An exposed isoleucine on a target helix marks this site, with binder side chains gathered around it. The target is the MPN domain of UPF0758 protein AM1_4368 from Acaryochloris marina, and the binder is a helical minibinder of 91 residues. Nothing here is measured: structures and binding outcomes alike are computed predictions.

Target sequence: VIDDPAVAAAALAGELMWQSQERFAVLLLDVKHRLLGTQVVSIGTATETLAHPRDIFREIIRKGATRAIVAHNHPSGQTDPSPEDLELTQQLLSGAQILGLPLLDHLILGNGDFTSLRQTTSL

Starting binder: GIIEVNKKIAEALRKEVEKLGDPDAEKFAEAYKDYVKAQEEYEKNRDSKKAKEAQEKVEKARENVLKERQKLLSKPEVMDRLADVFVEHMN

Structure prediction before any mutation:
Amino acid sequence: VIDDPAVAAAALAGELMWQSQERFAVLLLDVKHRLLGTQVVSIGTATETLAHPRDIFREIIRKGATRAIVAHNHPSGQTDPSPEDLELTQQLLSGAQILGLPLLDHLILGNGDFTSLRQTTSL
Amino acid sequence: GIIEVNKKIAEALRKEVEKLGDPDAEKFAEAYKDYVKAQEEYEKNRDSKKAKEAQEKVEKARENVLKERQKLLSKPEVMDRLADVFVEHMN
Repeated sequence: VIDDPAVAAAALAGELMWQSQERFAVLLLDVKHRLLGTQVVSIGTATETLAHPRDIFREIIRKGATRAIVAHNHPSGQTDPSPEDLELTQQLLSGAQILGLPLLDHLILGNGDFTSLRQTTSL
Repeated sequence: GIIEVNKKIAEALRKEVEKLGDPDAEKFAEAYKDYVKAQEEYEKNRDSKKAKEAQEKVEKARENVLKERQKLLSKPEVMDRLADVFVEHMN
């Protein structure tokens, strides 16, 4: 059961921490917040794009998740959100409301640590 | 705002499910229409003593949308076409 941002970050550490490229992933959850699976949605070297909300929501819809957490890493190891991260988070919240699907958090993973945008912003 | 977007999605879903002819897809489209209707009622009542009741109806309708979507997991072609409706309206 994913009931704490640290538990969610631990579930993604192997995929996202210590990576040389940005990766964007989705934790797919059921109504009781049990982990149905994880899905890396994008792997990029490009400074222009993280992930497009369309790709994220297509995976959420296809996999039948009823709740979701999104996450990405910063290869630098710093976990502060960029303006682009905040903008993407708002787009994802809007899309989640359209789908009727709660987006529980957006995590930014560094190299052994993370920031929860729900806990540290007015998400 | 978002209710107007959701109304457009509900109409697009209705048209798409007519083409599909799948009873489970039709139930999903009906559930989504009910969700949008509940959202409208919540907006009308958000500053009244009925706000909590209206919000609970939104939550129940939302969960029903998710339940009906789960029935479509065994129908990937149907699911893909319905997903396209949503993502087309999210830009």

Each mutant is built on the best design so far and compared with it. All replacements are in the binder.

## Mutant 1: Leu66

Does binding get better or worse with methionine in place of Leu66?

Result: Most likely neither, by prediction. On helix 3, leucine rests against target Thr66 and Leu101. Methionine keeps only Thr66, while binder Arg69 gains contact with target Gly64, perhaps offsetting the loss. Leucine stays.

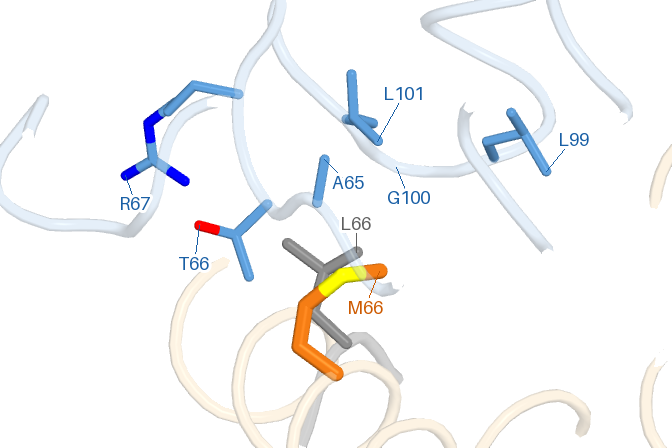
Methionine in place of Leu66 near target Thr66 and Leu101, with the old side chain gray, the new one orange and target residues blue. Throughout, dashed lines are the polar contacts of just the one model drawn; only those that persist from model to model count as bonds in the text.

## Mutant 2: Tyr35 and Gln70

Do serine in place of Tyr35 and threonine in place of Gln70 improve binding?

Result: No, predicted binding is worse. Tyr35, on helix 2, hydrogen-bonds to the backbone of target Gln97 and lies against target Gly100; Gln70, on helix 3, grazes target Gly64 and Thr66. The mutant cannot be placed reliably. Serine may be too short to substitute for tyrosine, but the effects cannot be separated. Both are dropped.

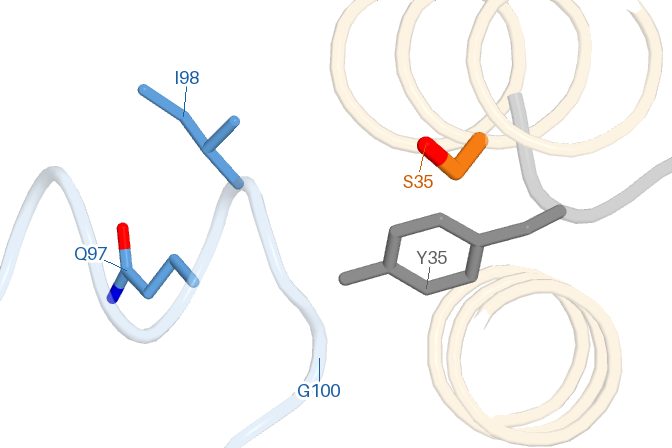
Serine in place of Tyr35, with target Gln97, Ile98 and Gly100.

## Mutant 3: Asp80

Does glutamine in place of Asp80 strengthen, weaken or preserve binding?

Result: It preserves it, by this prediction. The salt bridge from helix 4 to target Arg62 becomes a hydrogen bond, with small packing changes elsewhere, suggesting that a neutral polar partner suffices. Aspartate stays.

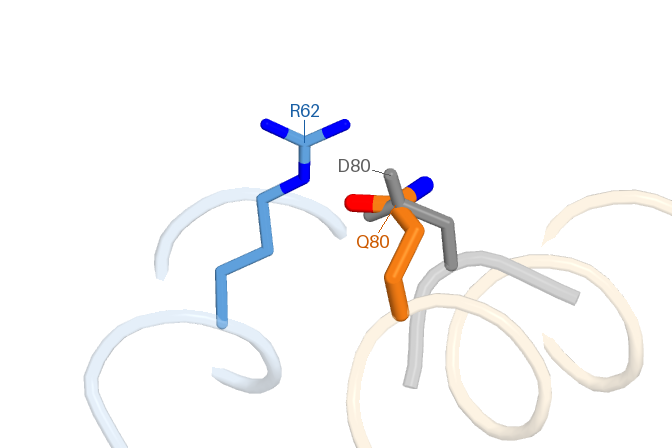
Glutamine in place of Asp80, with target Arg62.

## Mutant 4: Met90

Is the target held more firmly with asparagine in place of Met90?

Result: No, less firmly, as modelled. From the closing loop, methionine nestles among target Phe57, Gly95, Ile98 and Leu99. The mutant has no dependable placement; short, polar asparagine probably suits this greasy patch poorly. Methionine stays.

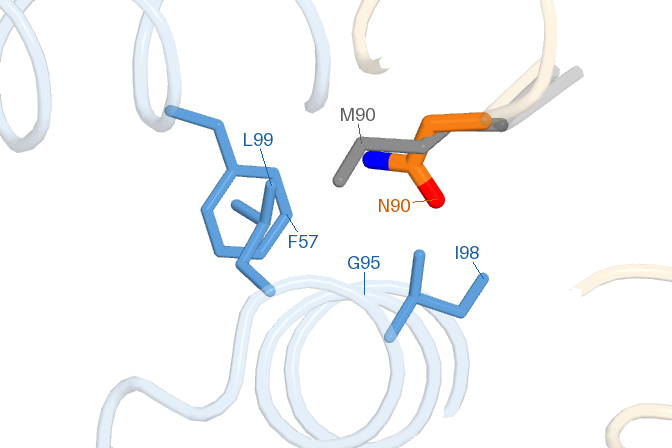
Asparagine in place of Met90, with target Phe57, Gly95, Ile98 and Leu99.

## Mutant 5: Val87

Is binding better or worse with tyrosine in place of Val87?

Result: Worse, the prediction says. Valine, on helix 4, sits against target Arg54. A large ring may not fit there, though the mutant's position is too uncertain to show this. Valine stays.

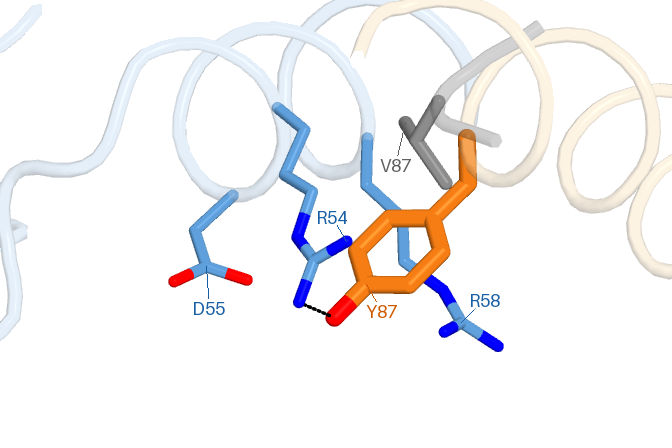
Tyrosine in place of Val87, with target Arg54, Asp55 and Arg58.

## Mutant 6: Leu66 and Arg69

Do asparagine in place of Leu66 and glutamate in place of Arg69 help binding?

Result: Yes, predicted binding goes up. Position 66 keeps target Thr66 but loses Leu101, and position 69 trades a hydrogen bond to the backbone of target Ala65 for glancing contact with target Ile61 and Gly64. Binder Asn6 and Arg62 gain hydrogen bonds to the target backbone at Ile98 and Leu99 respectively, while binder Tyr32 and Tyr35 lose theirs. Less positive charge may suit this arginine-rich surface, but neither replacement can be credited alone. Both are carried forward.

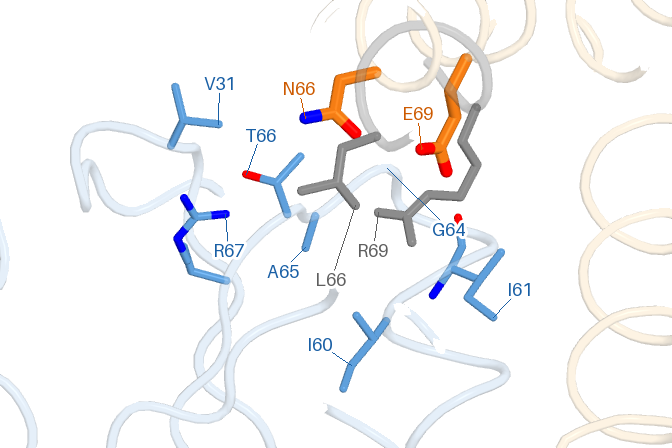
Asparagine in place of Leu66 and glutamate in place of Arg69, with target Ile61, Gly64, Ala65, Thr66 and Arg67.

## Mutant 7: Gln70

Is binding strengthened, weakened or preserved by glutamate in place of Gln70?

Result: Greatly weakened, by this prediction. Glutamine only brushes target Gly64, and the mutant yields no trustworthy arrangement, so contacts explain little. Another negative charge beside binder Glu69 may be unfavorable. Glutamine stays.

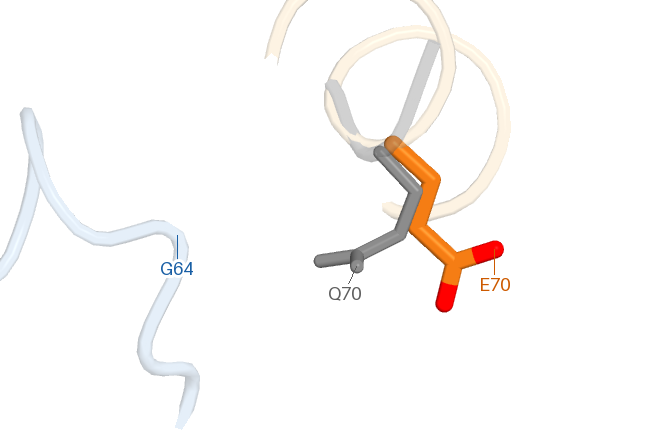
Glutamate in place of Gln70, with target Gly64.

## Mutant 8: Glu88

Does aspartate in place of Glu88 leave the target more firmly bound?

Result: Yes, far more firmly, as modelled. Both acids form a salt bridge from helix 4 to target Arg54, so the contacts do not explain the gain. The shorter side chain may give up less freedom on pairing. Asp88 joins the best design so far.

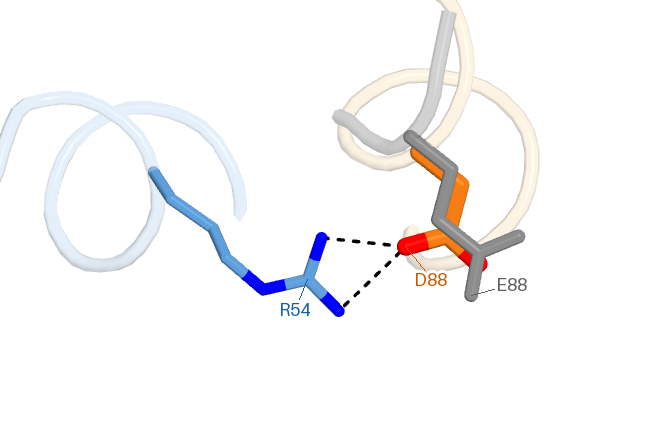
Aspartate in place of Glu88, with target Arg54.

## Mutant 9: Val65 and Glu69

Does binding get better or worse with tyrosine in place of Val65 and leucine in place of Glu69?

Result: Far worse, by prediction. Val65, on helix 3, has no lasting target contact, whereas tyrosine hydrogen-bonds to the backbone of target Leu99. Leucine loses glutamate's light touch on target Ile61 and Gly64. The binder shifts, its Asn6 and Arg62 lose their bonds to the target backbone, and its Arg62 nears the like charge of target Arg67. The ring may force this shift. Neither replacement is kept.

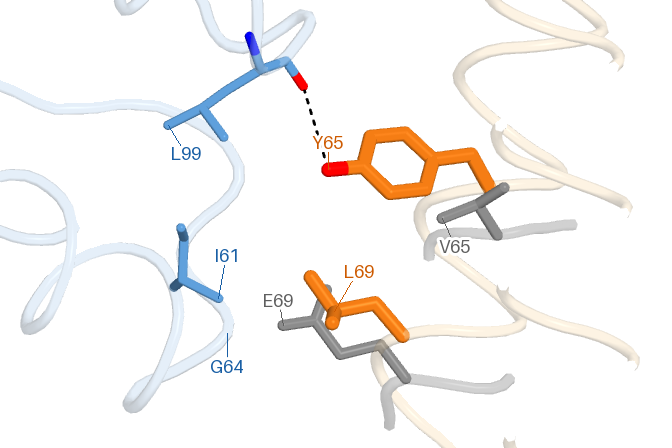
Tyrosine in place of Val65 and leucine in place of Glu69, with target Ile61, Gly64 and Leu99.

## Mutant 10: Asn6

Does glutamine in place of Asn6 improve binding?

Result: No, predicted binding falls sharply. From helix 1, asparagine hydrogen-bonds to the backbone of target Ile98; glutamine reaches that of Gln97 too. Other contacts appear, but binder Arg62 loses its bond to target Leu99, and binder Ala83 leaves target Arg62. The extra length may disturb the wider fit. Asparagine stays.

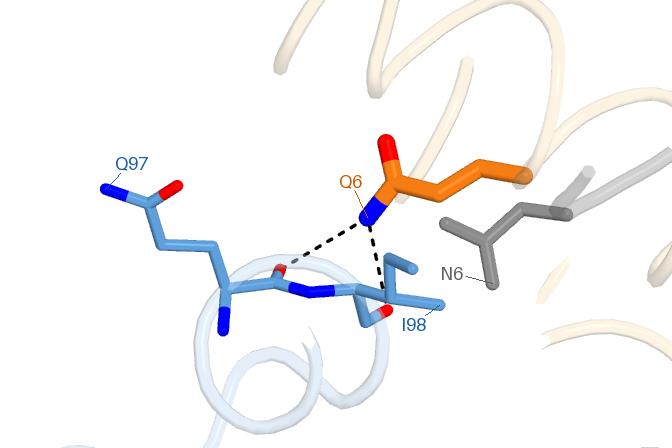
Glutamine in place of Asn6, with target Gln97 and Ile98.

## Mutant 11: Met79

Does leucine in place of Met79 strengthen, weaken or preserve binding?

Result: It weakens it greatly, as computed. Either side chain lies against target Arg62 from helix 4. Binder Ala83 loses contact with that arginine, but contacts form elsewhere, leaving the size of the drop unexplained. Branched leucine may adapt less well than flexible methionine, which stays.

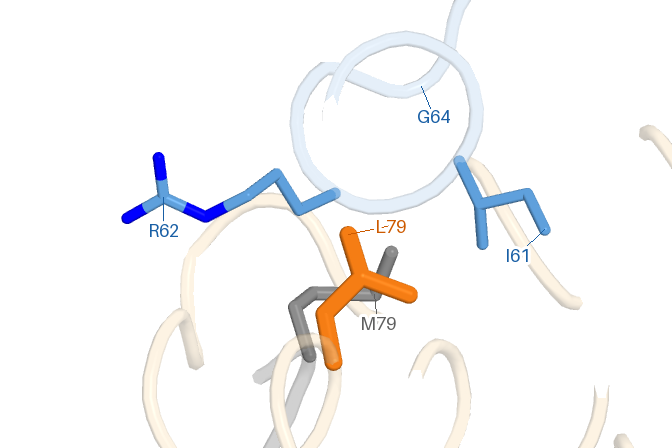
Leucine in place of Met79, with target Ile61, Arg62 and Gly64.

## Mutant 12: Leu73

Is the target held more firmly with valine in place of Leu73?

Result: No, about as firmly, in the model. Leucine, on helix 3, only skims target Arg62, Lys63 and Gly64, and valine still skims Gly64, so there is probably little to lose. Leucine stays.

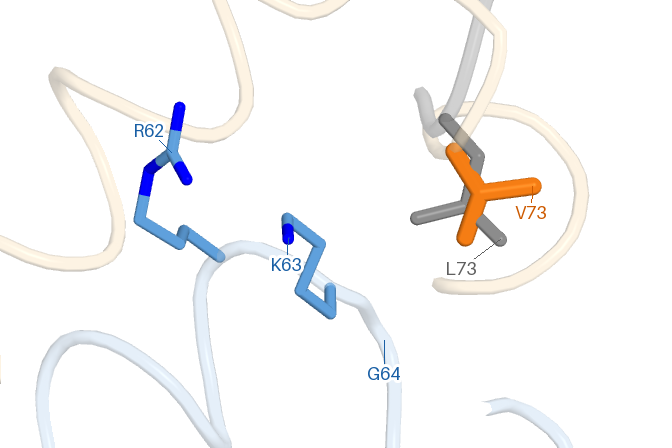
Valine in place of Leu73, with target Arg62, Lys63 and Gly64.

## Mutant 13: Val65

Is binding better or worse with only tyrosine in place of Val65?

Result: Far worse, the prediction says. Valine makes no persistent target contact, and the mutant finds no convincing placement. Tyrosine is thus harmful even with binder Glu69 intact, plausibly through its bulk. Valine stays.

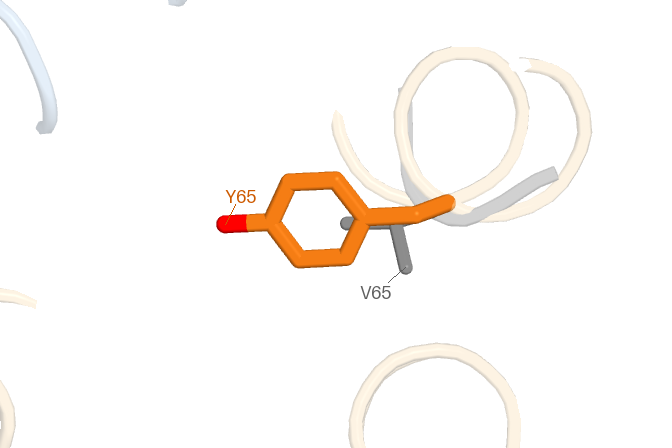
Tyrosine in place of Val65, laid onto the earlier design's pose, with no target residue close enough to draw.

## Mutant 14: Phe86

Does methionine in place of Phe86 help binding?

Result: Yes, predicted binding rises. Both side chains meet target Ile61 from helix 4. Binder Tyr35 now hydrogen-bonds to the backbone of target Ile98 and leans on target Leu99, and binder Asn6 closes against target Ile98, although binder Met90 leaves target Gly95. A pliable side chain may let the helices settle better. Met86 is carried forward.

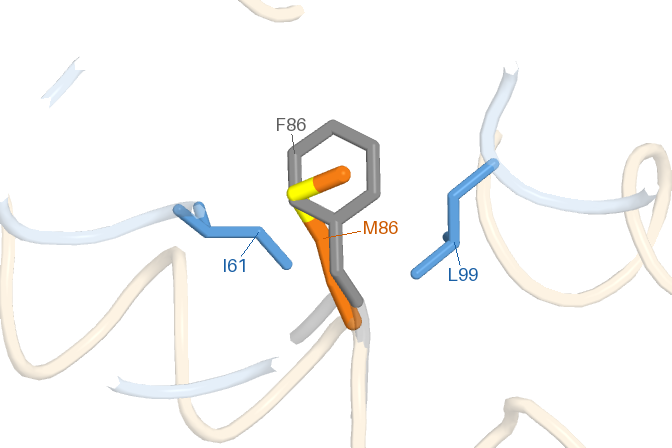
Methionine in place of Phe86, with target Ile61 and Leu99.

## Mutant 15: Tyr35 and Leu73

Do methionine in place of Tyr35 and methionine in place of Leu73 strengthen, weaken or preserve binding?

Result: They weaken it greatly, by this prediction. Position 35 loses its hydrogen bonds to the target backbone at Ile98 and Gly100, and its contact with target Leu99. Position 73 keeps target Gly64 but loses Lys63. Losing tyrosine seems the likelier cause, though it is not isolated. Both are dropped.

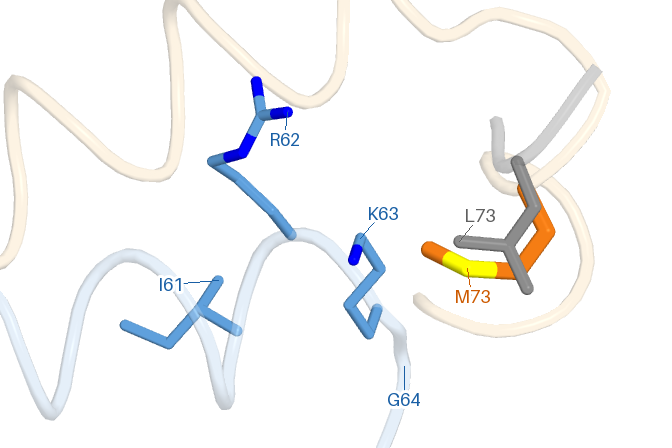
Methionine in place of Leu73, with target Ile61, Arg62, Lys63 and Gly64.

## Mutant 16: Glu69

Does proline in place of Glu69 leave the target more firmly bound?

Result: No, far less firmly, as modelled. Glutamate by now touches target Gly64 and hydrogen-bonds to its backbone; proline makes no stable contact. Binder Asn6 and Tyr35 also lose their bonds to target Ile98, though other bonds form nearby. Proline probably distorts helix 3. Glutamate stays.

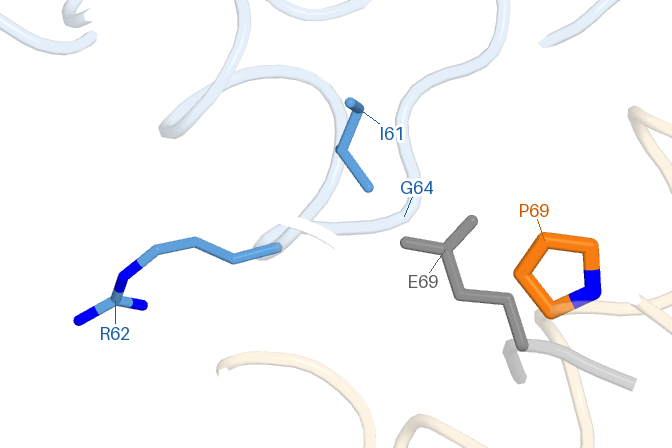
Proline in place of Glu69, with target Ile61, Arg62 and Gly64.

## What this target wants

The best design overall is mutant 14, carrying Asn66, Glu69, Met86 and Asp88. It is predicted to bind far better than the start, with a confidently modelled interface.

Final binder: GIIEVNKKIAEALRKEVEKLGDPDAEKFAEAYKDYVKAQEEYEKNRDSKKAKEAQEKVEKARENVNKEEQKLLSKPEVMDRLADVMVDHMN

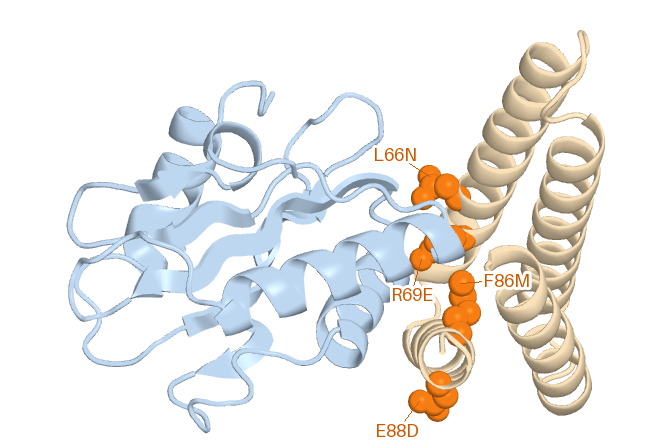
The whole final complex, target pale blue and binder pale orange, with side chains that differ from the start as orange spheres.

The predictions favor acids on helix 4 facing the target's arginines: Asp88 and Asp84 at target Arg54, Asp84 also at target Arg58, and Asp80, or glutamine, at target Arg62. Alongside, they favor flexible or compact nonpolar side chains: binder Met79 on target Arg62, Met86 on target Ile61, and Val87 and Met90 around target Phe57.

They also favor polar groups that reach the target backbone. Binder Asn6, Tyr35 and Arg62 bond along target Ile98 to Gly100, while binder Asn66, Glu69 and Gln70 converge on target Gly64.

In the binder, the predictions argue against tyrosine at 65 or 87, proline at 69, glutamate at 70 and asparagine at 90. Even conservative replacements, glutamine at 6 or leucine at 79, carry a large predicted cost.